The target is VapC, a bacterial ribonuclease of the kind found in toxin–antitoxin systems. The sequence used here, which may be one domain of it, is: MAERRMAYLLDTHIWIWWMIGADPLRSSPARERIARAIDEESARVSVISVWEVGMLEAHKRISLTVDVETWTRQALSSPGLSLAPLTPDIALASSRLPGEIHGDPADRMLIATARSLGATLVTRDRRILEYSQAGHVTTLAV

The starting design is a 68-residue helical minibinder: DAEEELERLLEEFRRRVREGELTEEEAQEFVRAFYRIASESGFSRSEAARIYFQFKILLEAFRRRARQ

In silico complex, binder last:
Amino acid sequence: MAERRMAYLLDTHIWIWWMIGADPLRSSPARERIARAIDEESARVSVISVWEVGMLEAHKRISLTVDVETWTRQALSSPGLSLAPLTPDIALASSRLPGEIHGDPADRMLIATARSLGATLVTRDRRILEYSQAGHVTTLAV
Amino acid sequence: DAEEELERLLEEFRRRVREGELTEEEAQEFVRAFYRIASESGFSRSEAARIYFQFKILLEAFRRRARQ
């Protein structure tokens, strides 16, 4: 495994901020790591994040300029980003995560996806970052 | 330089879509200008893709407005 490229899984807000060029990501040192990951084709977005964007838009927590289906399709067709699938194994693993983590299904699915891929989870969520201190998932804070 | 030129082009396109005074032909010219500038410069793939995404979203927003 010595030559394995680092994979990066973007949490939902990181993905949105990347696509629209917004803070806090735009001004974060993490932006350069994400740009490099995209250039190396090692950046991933989870199917759960597609669901979360849909929920945020439906509840008017974000505005996307166009309908969510169009936004999502265009964002996922961007070169260098690839979709991480939600497999049955990942779904089951999300219910059996080691250590203490709260019950938010989206967070559990993202953590389980990152663990399955051996990926670094890029996030600003304090609860995920706190969980990562136990070593069960690698994170990059924004 | 080229990145600054593309950002200015993007901002002008955004303004024109907002104002509603743009024809389909003019909208297509914005997209062609993006390709021209990008092909003449050495943009990193990730930055070009991000800016192109924003152009594509604006073009779609324009076309939605033009339908009614």

The site on the target combines a hydrophobic patch (Trp18, Met19, Ile38, Val66, Trp71, Pro79) with polar residues such as Asp39, Glu41 and Gln74. The binder lays its third helix across it. Every structure and outcome here comes from computer prediction, with nothing measured in an assay. Each step edits the running best and is compared with it.

## Step 1: positions 45 and 61

With asparagine in place of both Arg45 and Ala61, the binder is less likely to bind, by the model. Arg45 forms a salt bridge with the target's Glu41. The shorter, neutral Asn45 instead lies against the target's Ile38, Pro79 and Gly80, with a backbone hydrogen bond to Asp39. Asn61 settles on the target's Thr65, but the binder's Glu47, Arg50 and Ile57 each lose a contact. The starting design stays.

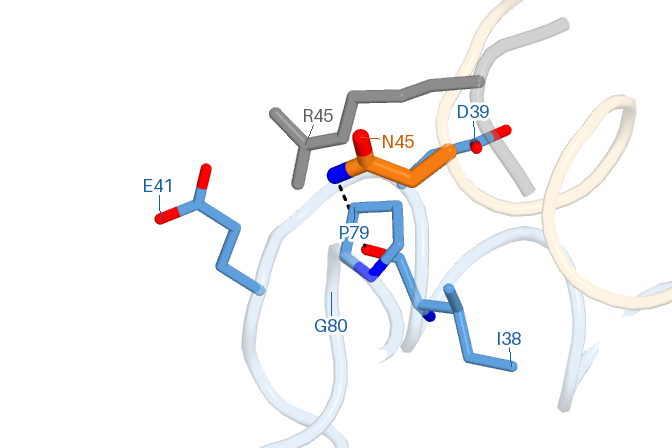
Asparagine in place of Arg45 near the target's Ile38, Asp39 and Glu41, with the old side chain gray, the new one orange and target residues blue. Only one of the repeated predictions is pictured each time, with dashes for its possible hydrogen bonds; the discussion ignores those that don't recur across predictions.

## Step 2: positions 28, 30, 51 and 56

Arginine goes in place of Gln28, tyrosine in place of Phe30, leucine in place of Ile51 and arginine in place of Lys56. The predicted effect is positive, and all four carry forward. The first three make no lasting target contact, and Arg56 only grazes the target's Gln74, to which Lys56 hydrogen-bonds. The contacts do not explain the gain.

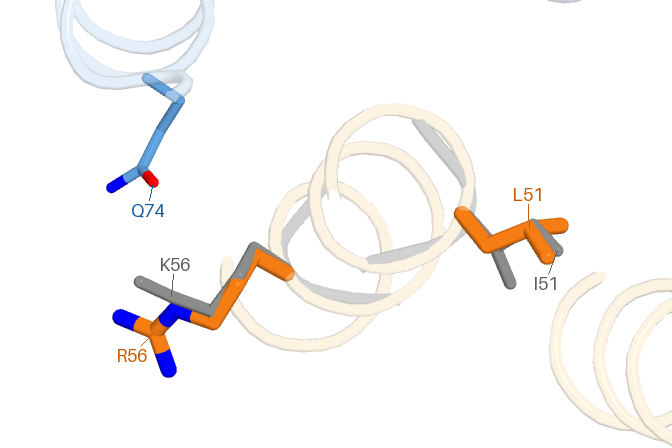
Arginine in place of Lys56 and leucine in place of Ile51, with the target's Gln74.

## Step 3: positions 49 and 58

Glycine in place of Ala49, with alanine in place of Leu58, is predicted to stabilize the complex, and both edits are kept. Position 49 eases off the target's Pro79, and position 58 loses its faint contact with the target's Thr65. The binder's Ile57 and Arg64 each give up a contact, but its Gln54 gains hydrogen bonds to the backbone of the target's Met19 and Ile20. Smaller side chains may let the helix settle where Gln54 can reach them.

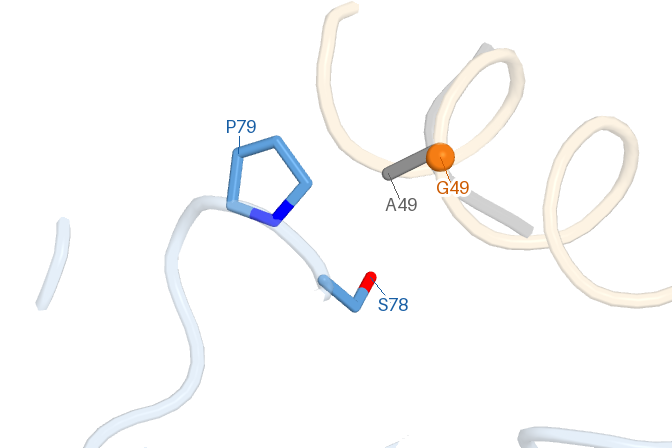
Glycine in place of Ala49, beside the target's Ser78 and Pro79.

## Step 4: positions 46 and 60

Asparagine in place of Ser46 and lysine in place of Glu60 have a strongly negative predicted effect. Ser46 tucks against the target's Trp18, Ala35 and Ile38 and hydrogen-bonds to Asp39. Asn46 leaves Trp18 and Ala35 for Pro79 and Gly80, and the binder's Arg45 loses its salt bridge. Lys60 keeps contact with the target's Thr70 and adds Gln74. The recess may be too tight for asparagine, though the charge reversal could also matter.

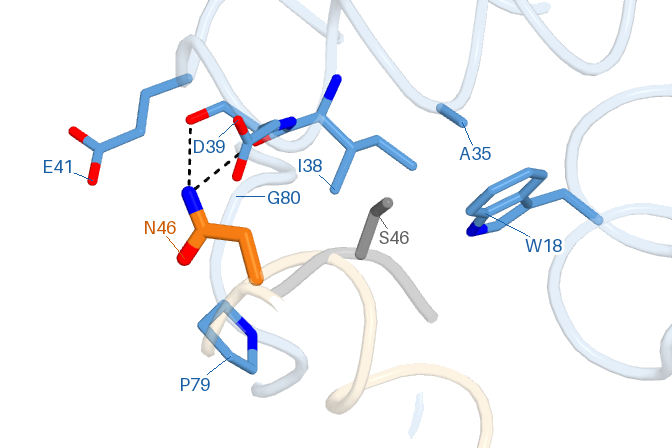
Asparagine in place of Ser46, among the target's Trp18, Ala35, Ile38 and Asp39.

## Step 5: positions 7 and 45

By the model, glutamine in place of Glu7 and histidine in place of Arg45 make the binder much less likely to bind. Neither residue at position 7 holds a target contact. Arg45 hydrogen-bonds to the target's Asp39 and pairs with Glu41, whereas His45 only rests on Pro79. The ring probably cannot replace those polar links.

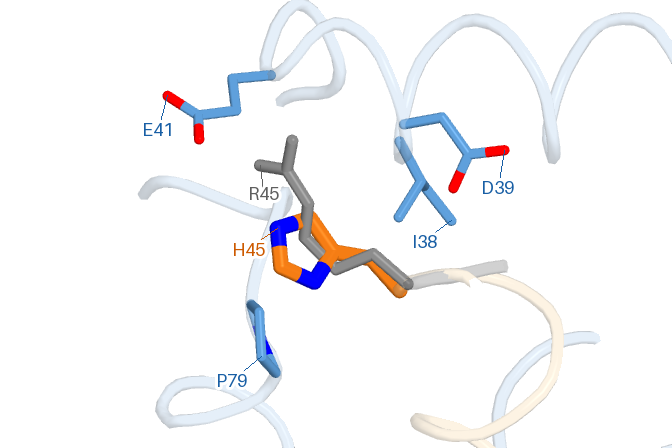
Histidine in place of Arg45, near the target's Asp39, Glu41 and Pro79.

## Step 6: positions 7 and 45

Arginine in place of Glu7, with glutamate in place of Arg45, is predicted to destabilize the complex greatly. Arg7 comes near the target's Arg26, while Glu45 loses the old bonds and merely brushes the target's Asp39 and Pro79. Both edits bring like charges together, so repulsion is a plausible cause.

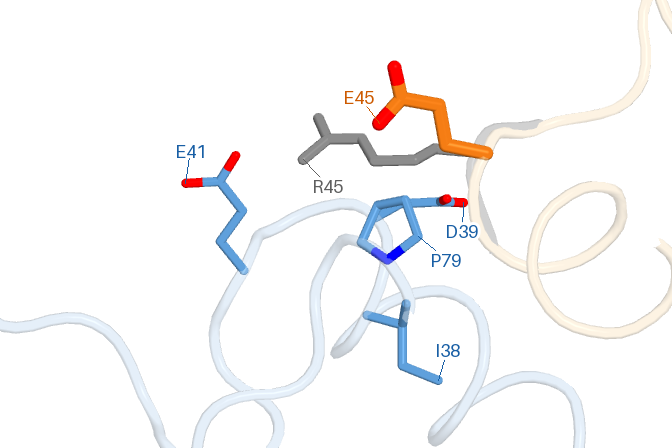
Glutamate in place of Arg45, near the target's Asp39, Glu41 and Pro79.

## Step 7: positions 1 and 50

For serine in place of Asp1 and tyrosine in place of Arg50, the predicted effect is large and negative. Position 1 stays clear of the target. Arg50 lies on the target's Trp18, despite the like charge of Arg31 nearby, whereas Tyr50 moves to Gly21. The binder's Gln54 also loses its hold on the target's Ile20, suggesting that the ring disturbs the fit.

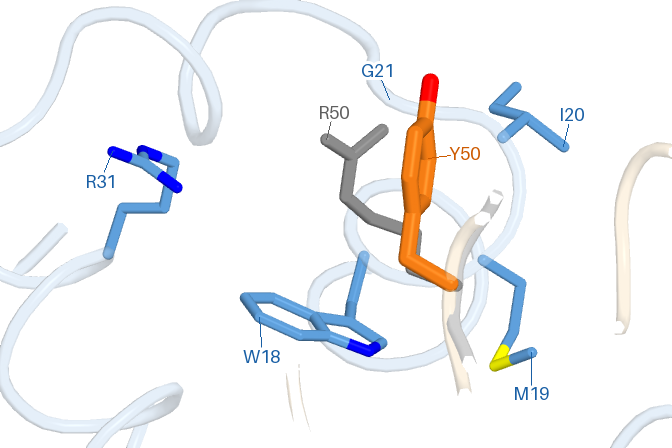
Tyrosine in place of Arg50, with the target's Trp18, Ile20, Gly21 and Arg31.

## Step 8: positions 44 and 54

Asparagine in place of Ser44 and tyrosine in place of Gln54 leave the design far less likely to bind, by the model. The variant cannot be placed reliably, so its contacts are unknown. Ser44 only skims the target's Asp39, while the amide of Gln54 bonds to the target's backbone at Met19 and Ile20. Losing that amide is the likelier cause.

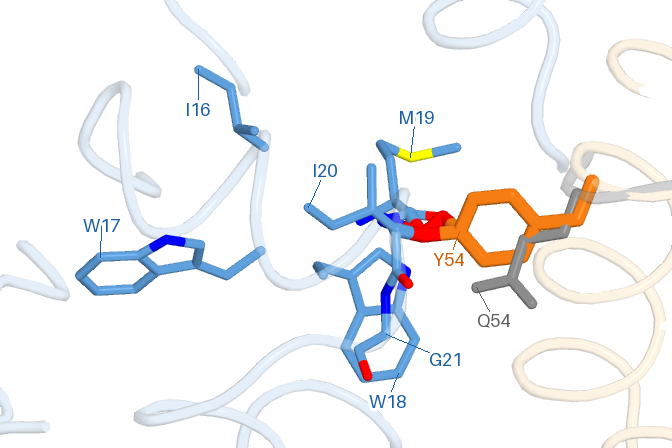
Tyrosine in place of Gln54, near the target's Met19, Ile20 and Gly21.

## Step 9: positions 14 and 44

Phenylalanine in place of Arg14 and glycine in place of Ser44 are predicted to destabilize the complex severely. Phe14 just reaches the target's Thr65, and Gly44 skims the target's Asp39 as serine does. Two salt bridges return elsewhere, but the binder's Arg45 loses its backbone hydrogen bond to Asp39. Serine may steady the start of the third helix better than flexible glycine.

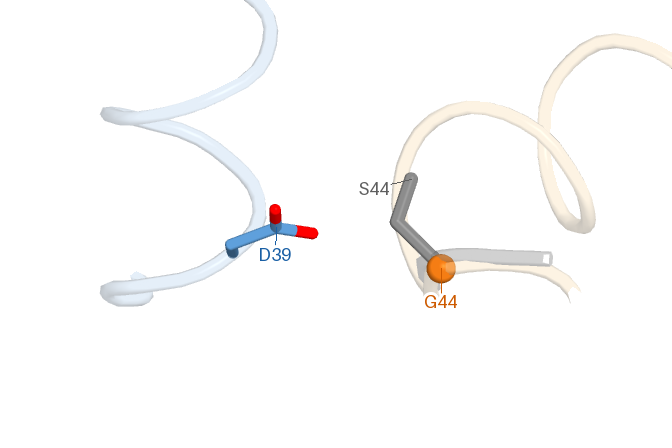
Glycine in place of Ser44, beside the target's Asp39.

## Step 10: positions 50 and 56

With methionine in place of Arg50 and lysine in place of Arg56, the predicted effect is sharply negative. Met50 still covers the target's Trp18 and removes the like charge near Arg31, and Lys56 regains its hydrogen bond to the target's Gln74. However, as in step 7, the binder's Gln54 loses its bond to the target's Ile20. Arg50 may help keep it in position.

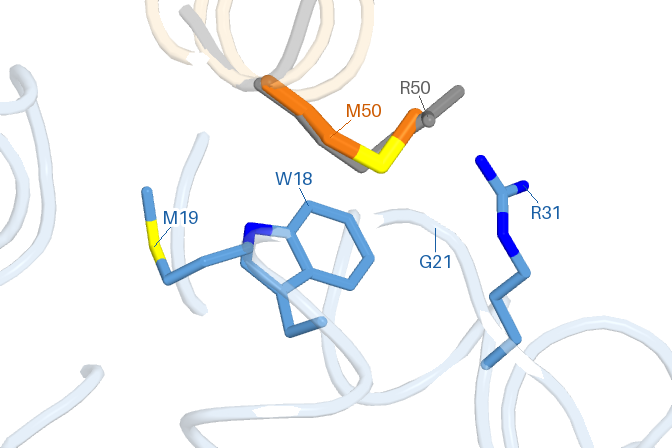
Methionine in place of Arg50, with the target's Trp18 and Arg31.

## Step 11: positions 43 and 45

Leucine in place of Phe43 and glutamine in place of Arg45 make the binder more likely to bind, by the model, and this becomes the running best. Position 43 has no lasting target contact. Gln45 gives up the salt bridge to the target's Glu41, keeps the backbone bond to Asp39 and the contact with Pro79, and hydrogen-bonds to the backbone of Ile38. A neutral amide with more reach than asparagine seems to suit this spot, though Leu43 may share the credit.

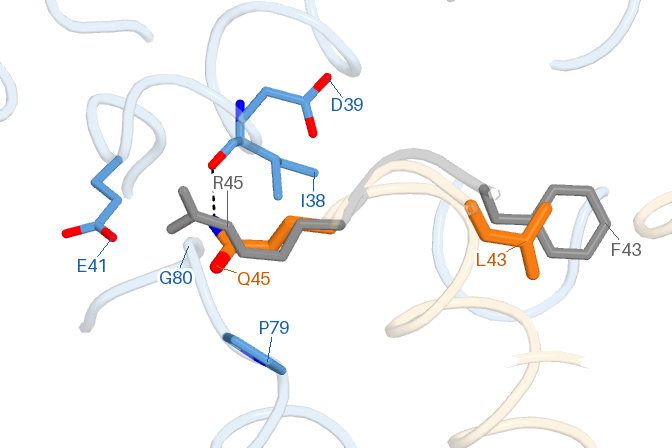
Glutamine in place of Arg45 and leucine in place of Phe43, with the target's Ile38, Asp39 and Pro79.

## Step 12: positions 26 and 61

Isoleucine in place of Glu26 and leucine in place of Ala61 have a strongly negative predicted effect. Binder position 26 stays off the interface, and Leu61, like alanine, only grazes the target's Thr65 and Val66. The binder's Glu7, which in the running best forms a salt bridge with the target's Arg26, loses it. Added bulk brings no new packing.

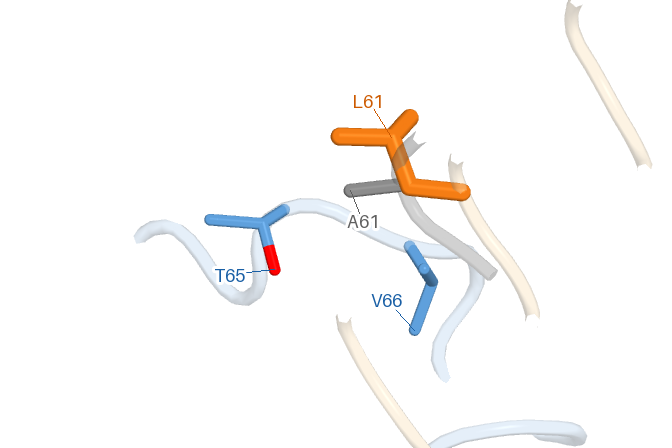
Leucine in place of Ala61, near the target's Thr65 and Val66.

## Step 13: positions 23 and 44

Aspartate in place of Thr23, with glycine in place of Ser44, is predicted to destabilize the complex. Neither new residue holds a target contact. The binder's Arg50 gains contact with the target's Met19, but the Glu7 salt bridge breaks. Both edits lie in loops and may act through the binder's shape.

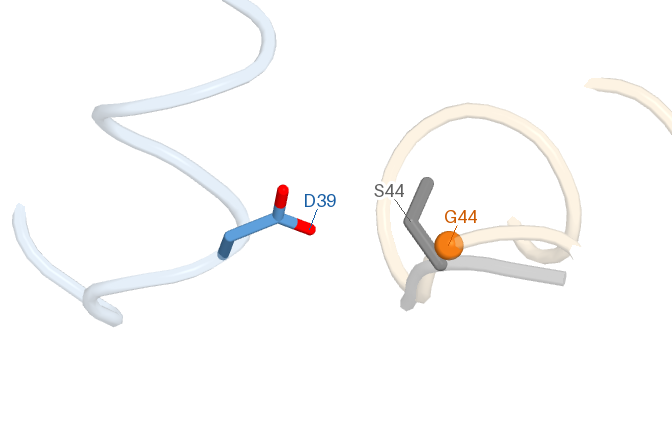
Glycine in place of Ser44, with the target's Asp39.

## Step 14: positions 56 and 60

The binder is less likely to bind, by the model, with phenylalanine in place of Arg56 and arginine in place of Glu60. Phe56 presses on the target's Gln74, and the binder's Ile57 loses its own contact there, so the ring may simply displace a neighbor. Arg60 rests on the target's Thr70 as glutamate does.

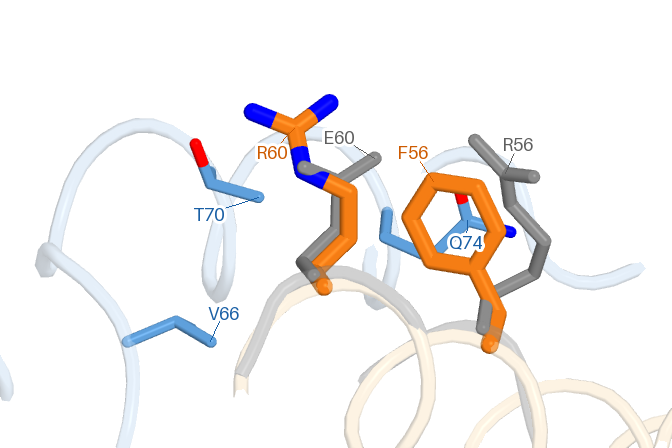
Arginine in place of Glu60 and phenylalanine in place of Arg56, with the target's Thr70 and Gln74.

## Step 15: positions 53, 54, 60 and 61

Glutamate goes in place of Phe53, leucine in place of Gln54, arginine in place of Glu60 and serine in place of Ala61. The predicted effect is large and negative, and no dependable arrangement emerges. Phe53 sits against the target's Met19, Trp71, Gln74 and Ala75, a mostly hydrophobic surface ill suited to a charge. Leucine cannot make the side-chain hydrogen bonds of Gln54. Either loss could be decisive.

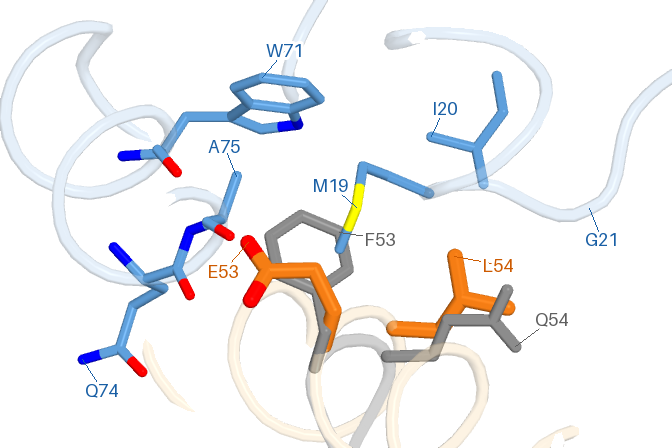
Glutamate in place of Phe53 and leucine in place of Gln54, laid onto the earlier design's pose beside the target's Met19, Ile20 and Trp71.

## Step 16: positions 60 and 61

Arginine in place of Glu60 and valine in place of Ala61 are predicted to destabilize the complex. Arg60 stays on the target's Thr70 and Val61 gains contact with Thr65. In exchange, the binder's Ile57 leaves the target's Trp71 and the binder's Arg64 leaves Val66, which suggests this end of the helix shifts.

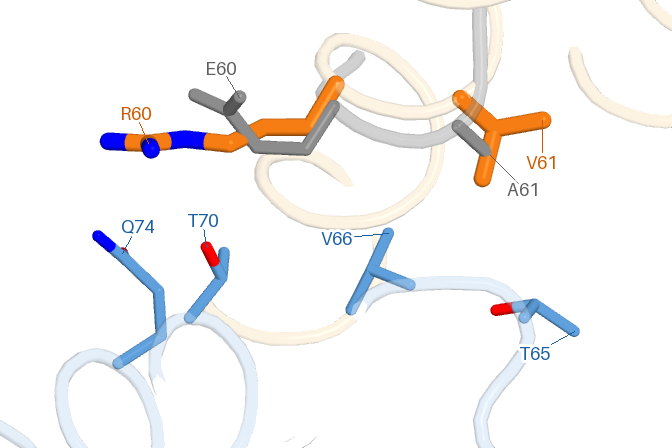
Arginine in place of Glu60 and valine in place of Ala61, with the target's Thr65, Val66 and Thr70.

## Step 17: positions 47 and 49

Tryptophan in place of Glu47 and glutamine in place of Gly49 make the design much less likely to bind, by the model. Both add contacts where there are few: Trp47 lies on the target's Arg31, and Gln49 meets the target's Ser78 and bonds to the backbone of Pro79. The contacts do not explain the drop, although crowding at position 49 would agree with step 3.

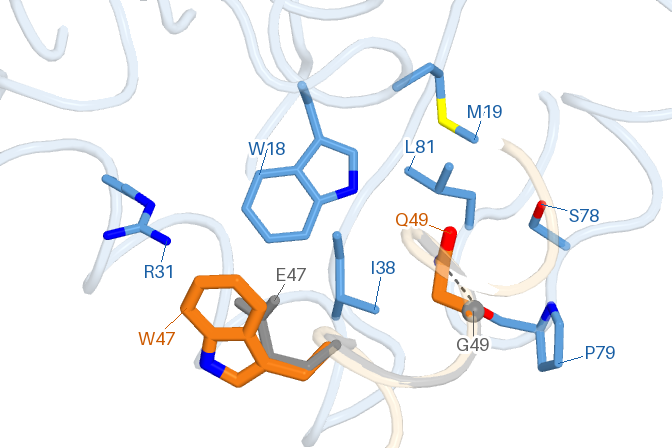
Glutamine in place of Gly49 and tryptophan in place of Glu47, with the target's Arg31, Ser78 and Pro79.

## Step 18: positions 61 and 67

For leucine in place of Ala61 and alanine in place of Arg67, the predicted effect is negative. Leu61 again only brushes the target's Thr65 and Val66, and binder position 67 stays clear. The binder's Arg64 gains a salt bridge to the target's Asp67, but Glu7 loses its own, as in step 12, hinting that leucine alters the seating.

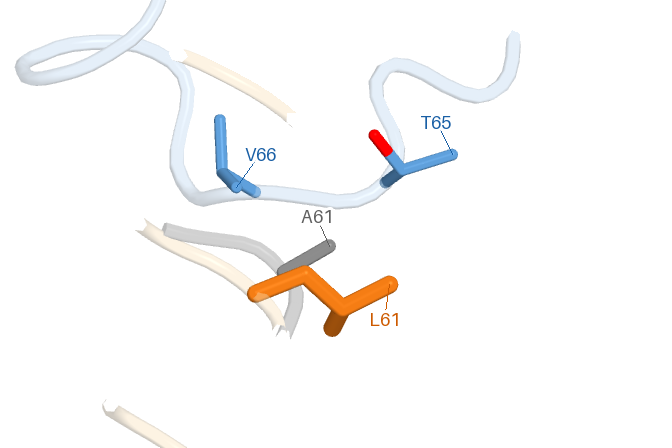
Leucine in place of Ala61, beside the target's Thr65 and Val66.

## The resulting design

The best design overall comes from step 11 and carries the edits of steps 2, 3 and 11. By the model, it is far more likely to bind than the start, and its interface is predicted with confidence. Its sequence is: DAEEELERLLEEFRRRVREGELTEEEAREYVRAFYRIASESGLSQSEAGRLYFQFRIALEAFRRRARQ

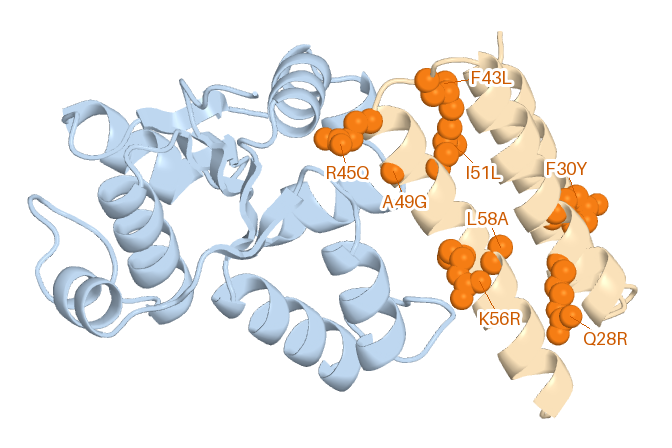
The whole final complex, with the target pale blue, the binder pale orange and side chains that differ from the start as orange spheres.

## What the target wants

The predictions favor a helix with a hydrophobic center: binder Phe53 and Ile57 against the target's Met19, Val66 and Trp71. Around it they favor a small hydroxyl at 46 for the target's Asp39, arginine at 50 over Trp18, and glutamines at 45 and 54 that bond to the target's backbone. At the edges, the binder's Glu7, Glu60 and Arg64 meet the target's Arg26, Thr70 and Thr65, respectively.

They also favor small residues at binder positions 49, 58 and 61, and serine at 44. Choices to avoid include like charges facing the target's Asp39 or Arg26, rings at 45, 50 or 54, a charge at 53, a positive residue at 60, and bulk added merely to gain contacts. Since edits always come in groups, each single-position preference remains an inference.